Antibody Fv design against coenzyme F420 hydrogenase subunit gamma

The target is coenzyme F420 hydrogenase subunit gamma (frhG) from Methanosarcina barkeri.

Target sequence: TNKIKIGHVHMSGCTGCLVSLADNNLGLIKILDDYADLVYCLTLADVRHIPEMDVALVEGSVCLQDHESVEDIKETRKKSKIVVALGSCACYGNITRFSRGGQHNQPQHESYLPIGDLIDVDVYIPGCPPSPELIRNVAVMAYLLLEGNEEQKELAGKYLKPLMDLAKRGTSGCFCDLMYDVINQGLCMGCGTCAASCPVHAITLEFGKPQGERDLCIKCGSCYGACPRSFFNLDVIPEFENINEIIANALKEGESDD

Starting Fv, numbered sequentially along each chain: VH: QVQLVESGGGVVQPGRSLRLSCAASGFTFSTYGMHWVRQAPGKGLEWVAVISYDGSNKYHADSVKGRFTISRDNSKITLYLQMNSLRTEDTAVYYCAKRGYIYEPYFDYWGQGTLVTVSS VL: DIVMTQSPLSLTVTPGEPASISCRSSQSLLYSNGYNYLDWYLQKPGQSPQVLISLGSNRASGVPDRFSGSGSGTDFTLKISRVEAEDVGVYYCMQALETPRTFGPGTKVDIR

Computed backbone of the complex, before any changes:
């Protein structure tokens, strides 16, 4: 079986998304043993040049004043087949939109931008951090999309399509997205995570329901990525209730057909 | 029943100050952001400012930034607009406005307005 | 800032006849979540504005069904199927996509 080349590209992030990937424990070891070579990860290796990659997992937003980071993200797009925005910072900017600190909101295009504002992105994995399971599932589906048989490629495409569609739309992470995908769908359970994560105090709860002041929103995506009921956390796997079993069967089938 | 009642308007000379108040009732004031919108006589509407539910974050239109300050006192259930360095172009009826519940992003309730006239 | 324009600026309508008001924005008001962030207000003589239509096409509570909103992106229309005497006033469109919120110049609707 061919291995795919996977890399972790770190922009302006806290490394928490990489830690979440690592929380797959033995699953990560199996992926690295059997399915993927980790060809780039500055946190784990002293490699100074961005190599050719099949899948680039990009964590963090891009600081426009850091010319090296801007060049690195462009180089990453150039050298990668699939670029994945890993985590809410890469997808939407998240908390990095408060780069000047304090309680003052910042203009949406000041200093720190989501990577999709600079390069074409193929897949979003939102969350702060995304769950270990979601990252693992996307990695396995990317492998199947690149190296699987026709049935496995079709399965992988179906799984990834919502995440790819969102990347193509280029959403900015406004509270409006949470309203549309969670609150208006009746999925909200009143936990308050969105209000607690809002850096500009644009969101609060009234009688267990979120409400937001869009005029104060900096479109960072913190609320959406933190919500346990967001579309990505619920709808990514509506047809794959037993995703671990499906993945295991798909990988086993590829091995045993010999 | 939601009610918003503005007060504090009047006639002032350019360069002077006024403070507008908006008394609220009929909803949980402390959980809503609040807005000021103004309308010059015979003219259209202009958005002025917004304040977060707890007062911690504020945003002002460029036309008034640095001169006007939106504020609130949740214990008195009152919204304020401190207007300094008034100019003749600030002459308008000033409305306070409430955004709708989370599924209604528009201004669902407005006060009756209070007239501010800035003239020599 | 998003510039809002309206056409016509003034309209005189015979009672019972339809009326149509156009609103145009300098940039698309369609957000990626599928909503158009465009609202319509009516200000009757001597009164505060009142909302008629939200998000391009959703009638606000208590608004008669003779009012309808349509359009997407940069071009929006408010239609009144049969104008009544109580519909007299100035109609404003407002964008809520970006701060500052901005209003159109208004369309004055009179009877006769």

All structures and outcomes here are computed predictions, and none has been confirmed by experiment.

Step 1. The change is H to K at VH position 35, where the histidine hydrogen-bonds to target E213 and rests against D215. In the prediction, the variant probably associates less readily than the parent sequence, which is kept. The lysine forms a salt bridge with target E213 but leaves D215, and packing on target Q211 is lost elsewhere. The added charge may not make up for the poorer fit.

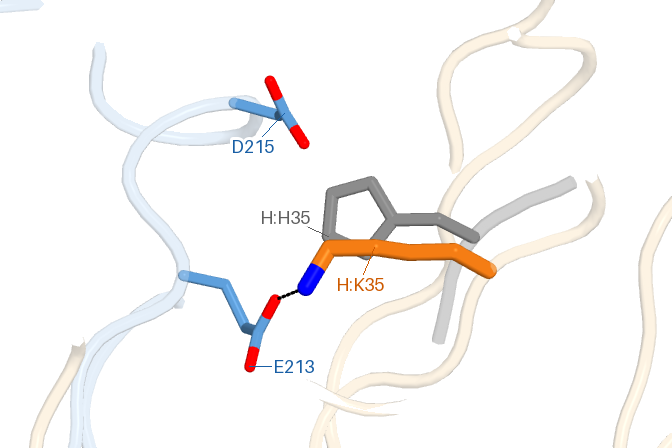
H to K at VH position 35, with the old side chain gray, the new one orange, and target E213 and D215 blue. Throughout, dashed lines are the polar contacts of just the one model drawn; the discussion ignores those that don't recur across predictions.

Step 2. The change is I to S at VH position 102, in CDR-H3, where the isoleucine lies against target Q211. The modelled complex seems more tightly bound, and this variant becomes the parent sequence. VH S102 makes a backbone-to-backbone hydrogen bond with target G212. A polar residue may suit the edge of this target strand better than a purely aliphatic one.

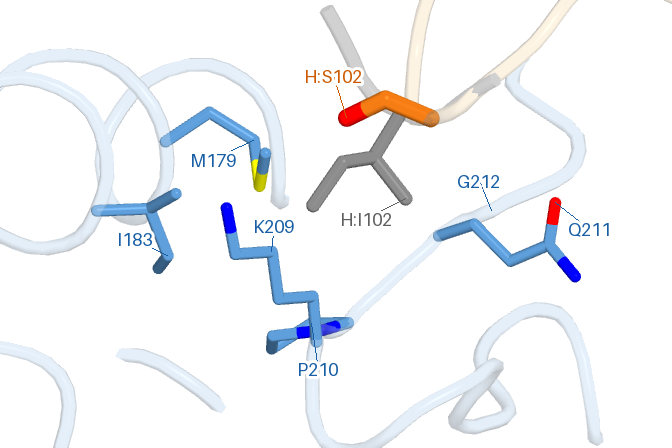
I to S at VH position 102, beside target P210, Q211 and G212.

Step 3. Y changes to W at both VH positions 103 and 106. VH Y103 contacts target F175 and M179 and hydrogen-bonds to N184, while VH Y106 has no lasting contact. The pair is predicted to be neutral for binding and is dropped. VH W103 keeps the hydrophobic contacts without the hydrogen bond, and VH W106 does not engage the target. Ring packing may matter more here than the hydroxyl.

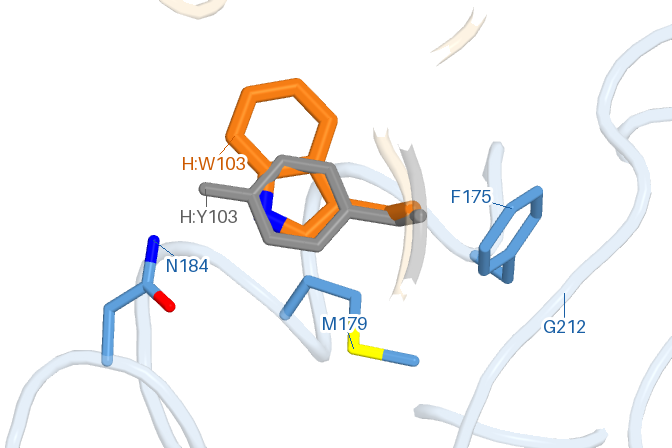
Y to W at VH position 103, with target F175, M179 and N184.

Step 4. The changes are S to R at VH position 56, Y to W at VH position 106, and A to S at VL position 96. VH S56 hydrogen-bonds to target H201, and the VL A96 backbone to target R214. The set is expected to make no difference to binding, so the parent sequence stays. VH R56 trades its hydrogen bond for packing against the same histidine. VL S96 retains the backbone bond, which needs no particular side chain.

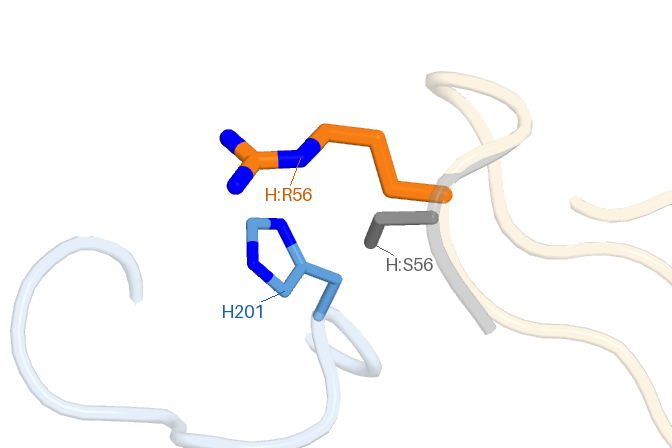
S to R at VH position 56, next to target H201.

Step 5. S to V at VH position 102 is paired with Y to W at VH position 106. Of the old residues, only the serine engages the target, through the G212 backbone. The complex is computed to be less stable, and neither change is kept. VH V102 retains that bond and adds contacts with target M179 and Q211, so the contacts do not explain the loss. Since VH W106 appears in neutral sets, the return to an aliphatic side chain is the likelier cause.

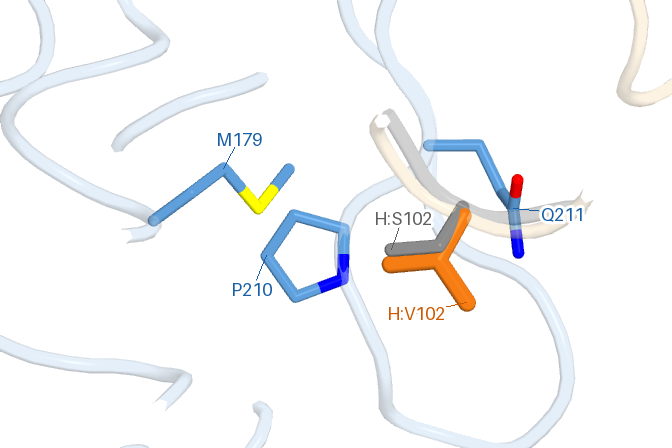
S to V at VH position 102, with target M179, P210 and Q211.

Step 6. The changes are N to H at VH position 57 and T to D at VL position 99. VH N57 hydrogen-bonds to target Q103 and the V200 backbone, and VL T99 to the side chain and backbone of target D215. The variant is predicted to associate less readily and is discarded. Those bonds disappear, leaving VH H57 against target L216 and VL D99 near target D215. Charge repulsion and lost hydrogen bonds plausibly both contribute, though the changes are not tested separately.

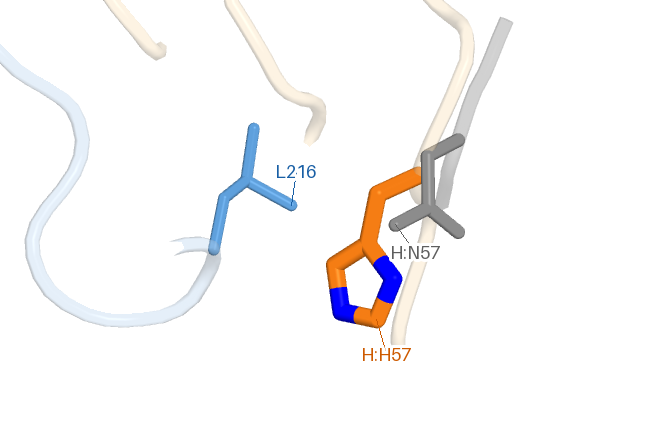
N to H at VH position 57 near target L216, with the old binder superimposed on the new pose.

Step 7. This step combines Y to W at VH position 106, N to Y at VL position 33, and L to E at VL position 55. VL N33, in CDR-L1, only grazes target C176 and Y180, and the others have no persistent contact. The modelled complex seems slightly more tightly bound, and all three changes enter the parent sequence. VL Y33 hydrogen-bonds to target R169 and D181 and lies along D177 and Y180, while VL Y31 gains contacts nearby. Fuller coverage of this helical patch is the likely reason, as the other new residues still make no steady contact.

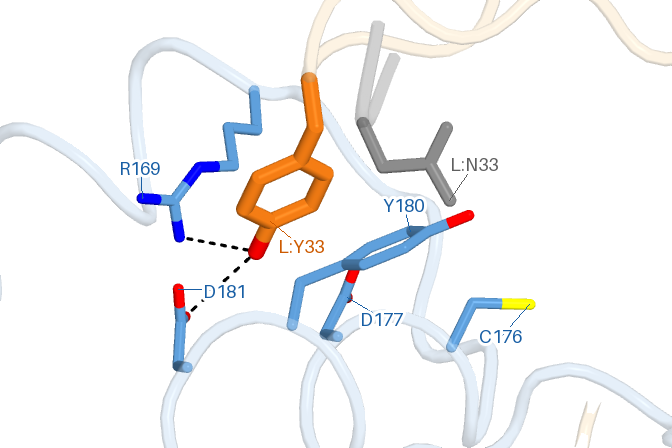
N to Y at VL position 33, among target R169, D177, Y180 and D181.

Step 8. The changes are S to Y at VH position 102 and Y to W at VH position 103. The serine hydrogen-bonds along target P210 to G212, and the old tyrosine meets target F175, M179 and N184. The pair is computed to be neutral for binding and is not retained. VH Y102 keeps the backbone bond to target G212, and both rings reach target K209. The extra packing may only offset the hydrogen bonds given up.

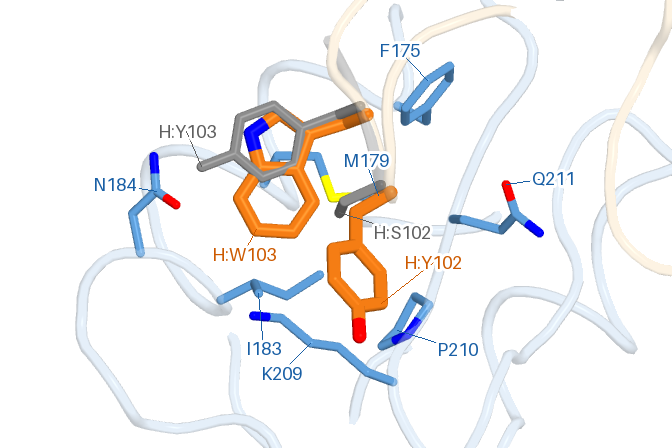
S to Y at VH position 102 and Y to W at VH position 103, with target F175, M179, K209 and Q211.

Step 9. The change is Y to H at VL position 33, where the tyrosine spans target R169, D177, Y180 and D181. This is expected to make no difference to binding, and the tyrosine stays. VL H33 hydrogen-bonds to target R169 and D177 and still leans on Y180, suggesting that a smaller polar ring can do the same job.

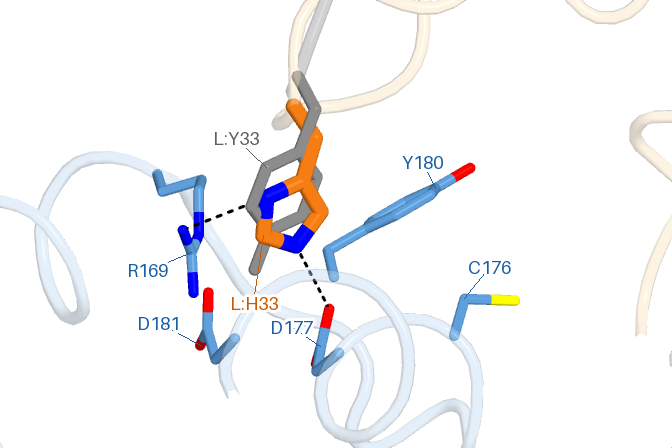
Y to H at VL position 33, with target R169, D177 and Y180.

Step 10. The change is S to R at VL position 32, where the serine touches target R169. The predicted complex is about equally stable, so the parent sequence stands. VL R32 forms a salt bridge with target D177 and hydrogen-bonds to the R169 backbone. It also sits near the positive charge of that target arginine, which may cancel the gain.

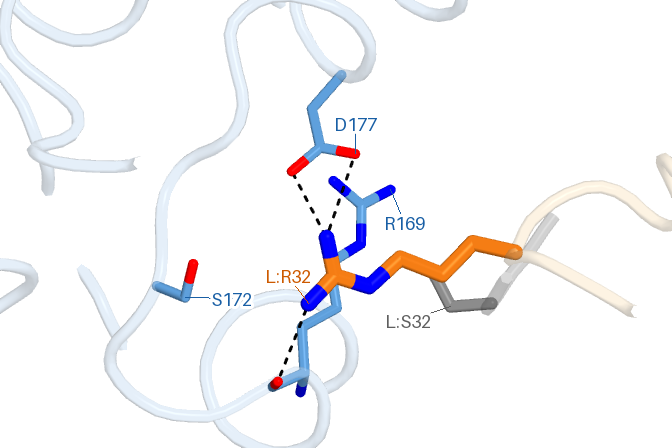
S to R at VL position 32, with target R169, S172 and D177.

Step 11. The changes are V to I at VH position 50, Y to W at VH position 103, and Y to N at VL position 35. On the target, VH V50 touches E213 and L216, VH Y103 meets F175, M179 and N184, and VL Y35 rests on Y180. The variant is predicted to associate about as readily as the parent sequence and is set aside. VH I50 contacts target D215 and L216, VH W103 keeps the hydrophobic packing, and VL N35 hydrogen-bonds to target Y180. VH Y32 lets go of target E206 and Q211, so gains and losses may balance.

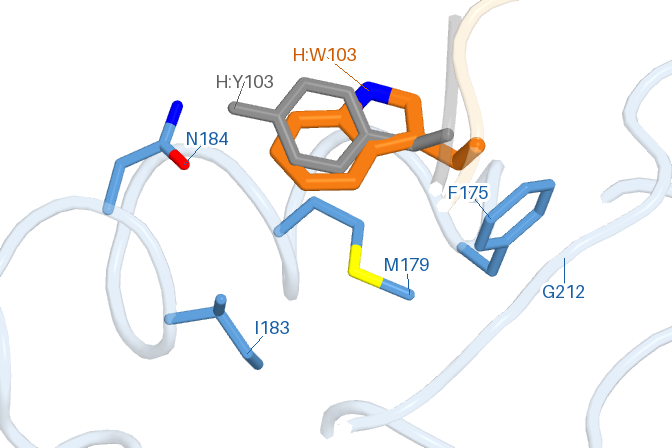
Y to W at VH position 103, with target F175, M179, N184 and G212.

Step 12. The changes, all in VH, are S to Y at position 56, H to Y at 60, S to T at 102, and Y to W at 103. VH S56 contacts target H201, framework VH H60 has no steady partner, and the CDR-H3 pair holds the target's G212 strand and M179 helix. The modelled complex seems just as tightly bound, and nothing is carried forward. VH Y56 rests on target H201, VH T102 keeps its backbone bonds, and VH W103 packs more broadly. Lost hydrogen bonds to target H201, N184 and E206 may offset the added contact.

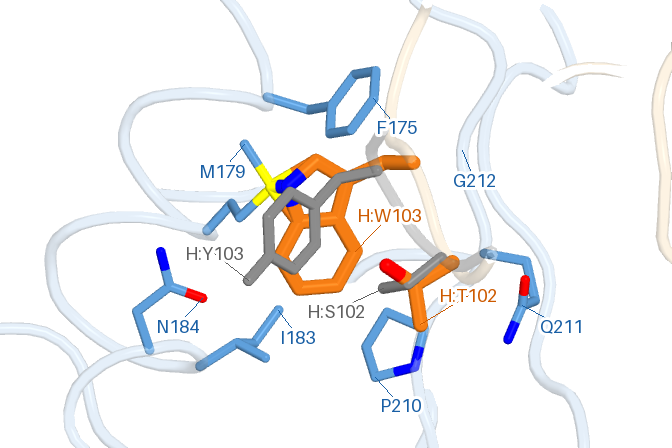
S to T at VH position 102 and Y to W at VH position 103, with target F175, M179, Q211 and G212.

Step 13. The changes, all in VL, are S to R at position 32, Y to H at 33, and E to Y at 55. VL S32 touches target R169, VL Y33 hydrogen-bonds to target R169 and D181, and VL E55 has no lasting contact. The set is predicted to be slightly favorable for binding and joins the parent sequence. VL R32 bonds to the target backbone at R169 and S172 and forms a salt bridge with D177, now without the close like charge. VL H33 also bonds to target D177, and VL Y55 brushes target Y180. The first two changes are each neutral alone, so the smaller ring may let the arginine settle, although VL Y55 could also contribute.

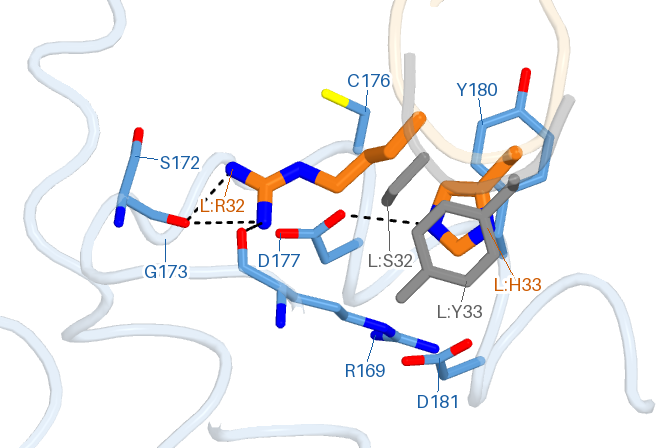
S to R at VL position 32 and Y to H at VL position 33, with target R169, S172, D177 and Y180.

Step 14. The changes, all in VH, are D to L at position 54, S to H at 102, and Y to N at 103. VH D54 hydrogen-bonds to target H201, VH S102 to target Q211 and G212, and VH Y103 to target N184 while touching F175, M179 and Y180. The set is expected to impair binding and is rejected. VH L54 loses contact, and VH H102 only skims target Q211. VH N103 bonds to the target backbone at P210 and G212 but leaves Y180 and N184. These losses likely add up, and no single change can be blamed.

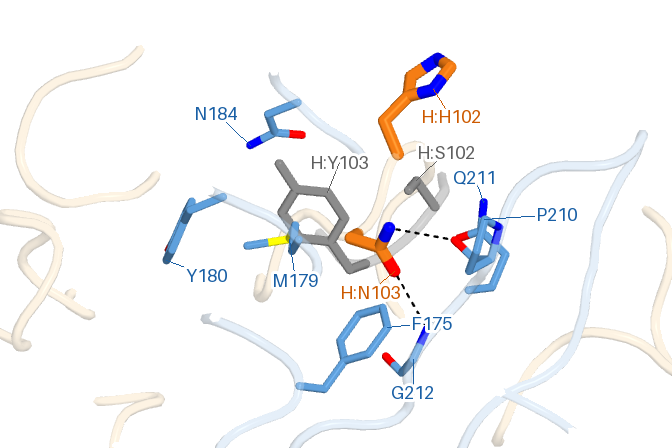
S to H at VH position 102 and Y to N at VH position 103, with target M179, N184, Q211 and G212.

The best design comes from step 13 and carries VH S102 and W106 with VL R32, H33 and Y55. Its predicted binding is far better than that of the starting Fv, with moderate confidence in the modelled interface.

Final sequence: VH: QVQLVESGGGVVQPGRSLRLSCAASGFTFSTYGMHWVRQAPGKGLEWVAVISYDGSNKYHADSVKGRFTISRDNSKITLYLQMNSLRTEDTAVYYCAKRGYSYEPWFDYWGQGTLVTVSS VL: DIVMTQSPLSLTVTPGEPASISCRSSQSLLYRHGYNYLDWYLQKPGQSPQVLISYGSNRASGVPDRFSGSGSGTDFTLKISRVEAEDVGVYYCMQALETPRTFGPGTKVDIR

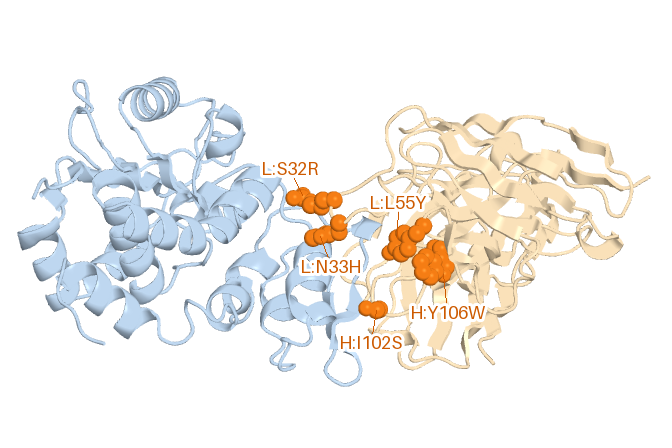
The whole final complex, with the target pale blue, the binder pale orange, and side chains that differ from the start as orange spheres.

The predictions favor a hydroxyl-bearing residue at VH position 102, with its backbone paired to target G212, and an aromatic ring at VH position 103 against target F175 and M179. Serine and tyrosine, respectively, suffice, and extra bulk brings no computed gain. Around target D177 and Y180, they favor a polar ring at VL position 33, with a slight edge for histidine alongside VL R32 and Y55.

They also favor keeping the inherited polar contacts: VH H35 and R99 with target E213, VH D54 with target H201, VH N57 with the target V200 backbone, and VL T99 and R101 with target D215. They argue against aliphatic side chains at VH position 102, probably against lysine at VH position 35, and against combinations that strip these hydrogen bonds or place an acid beside target D215.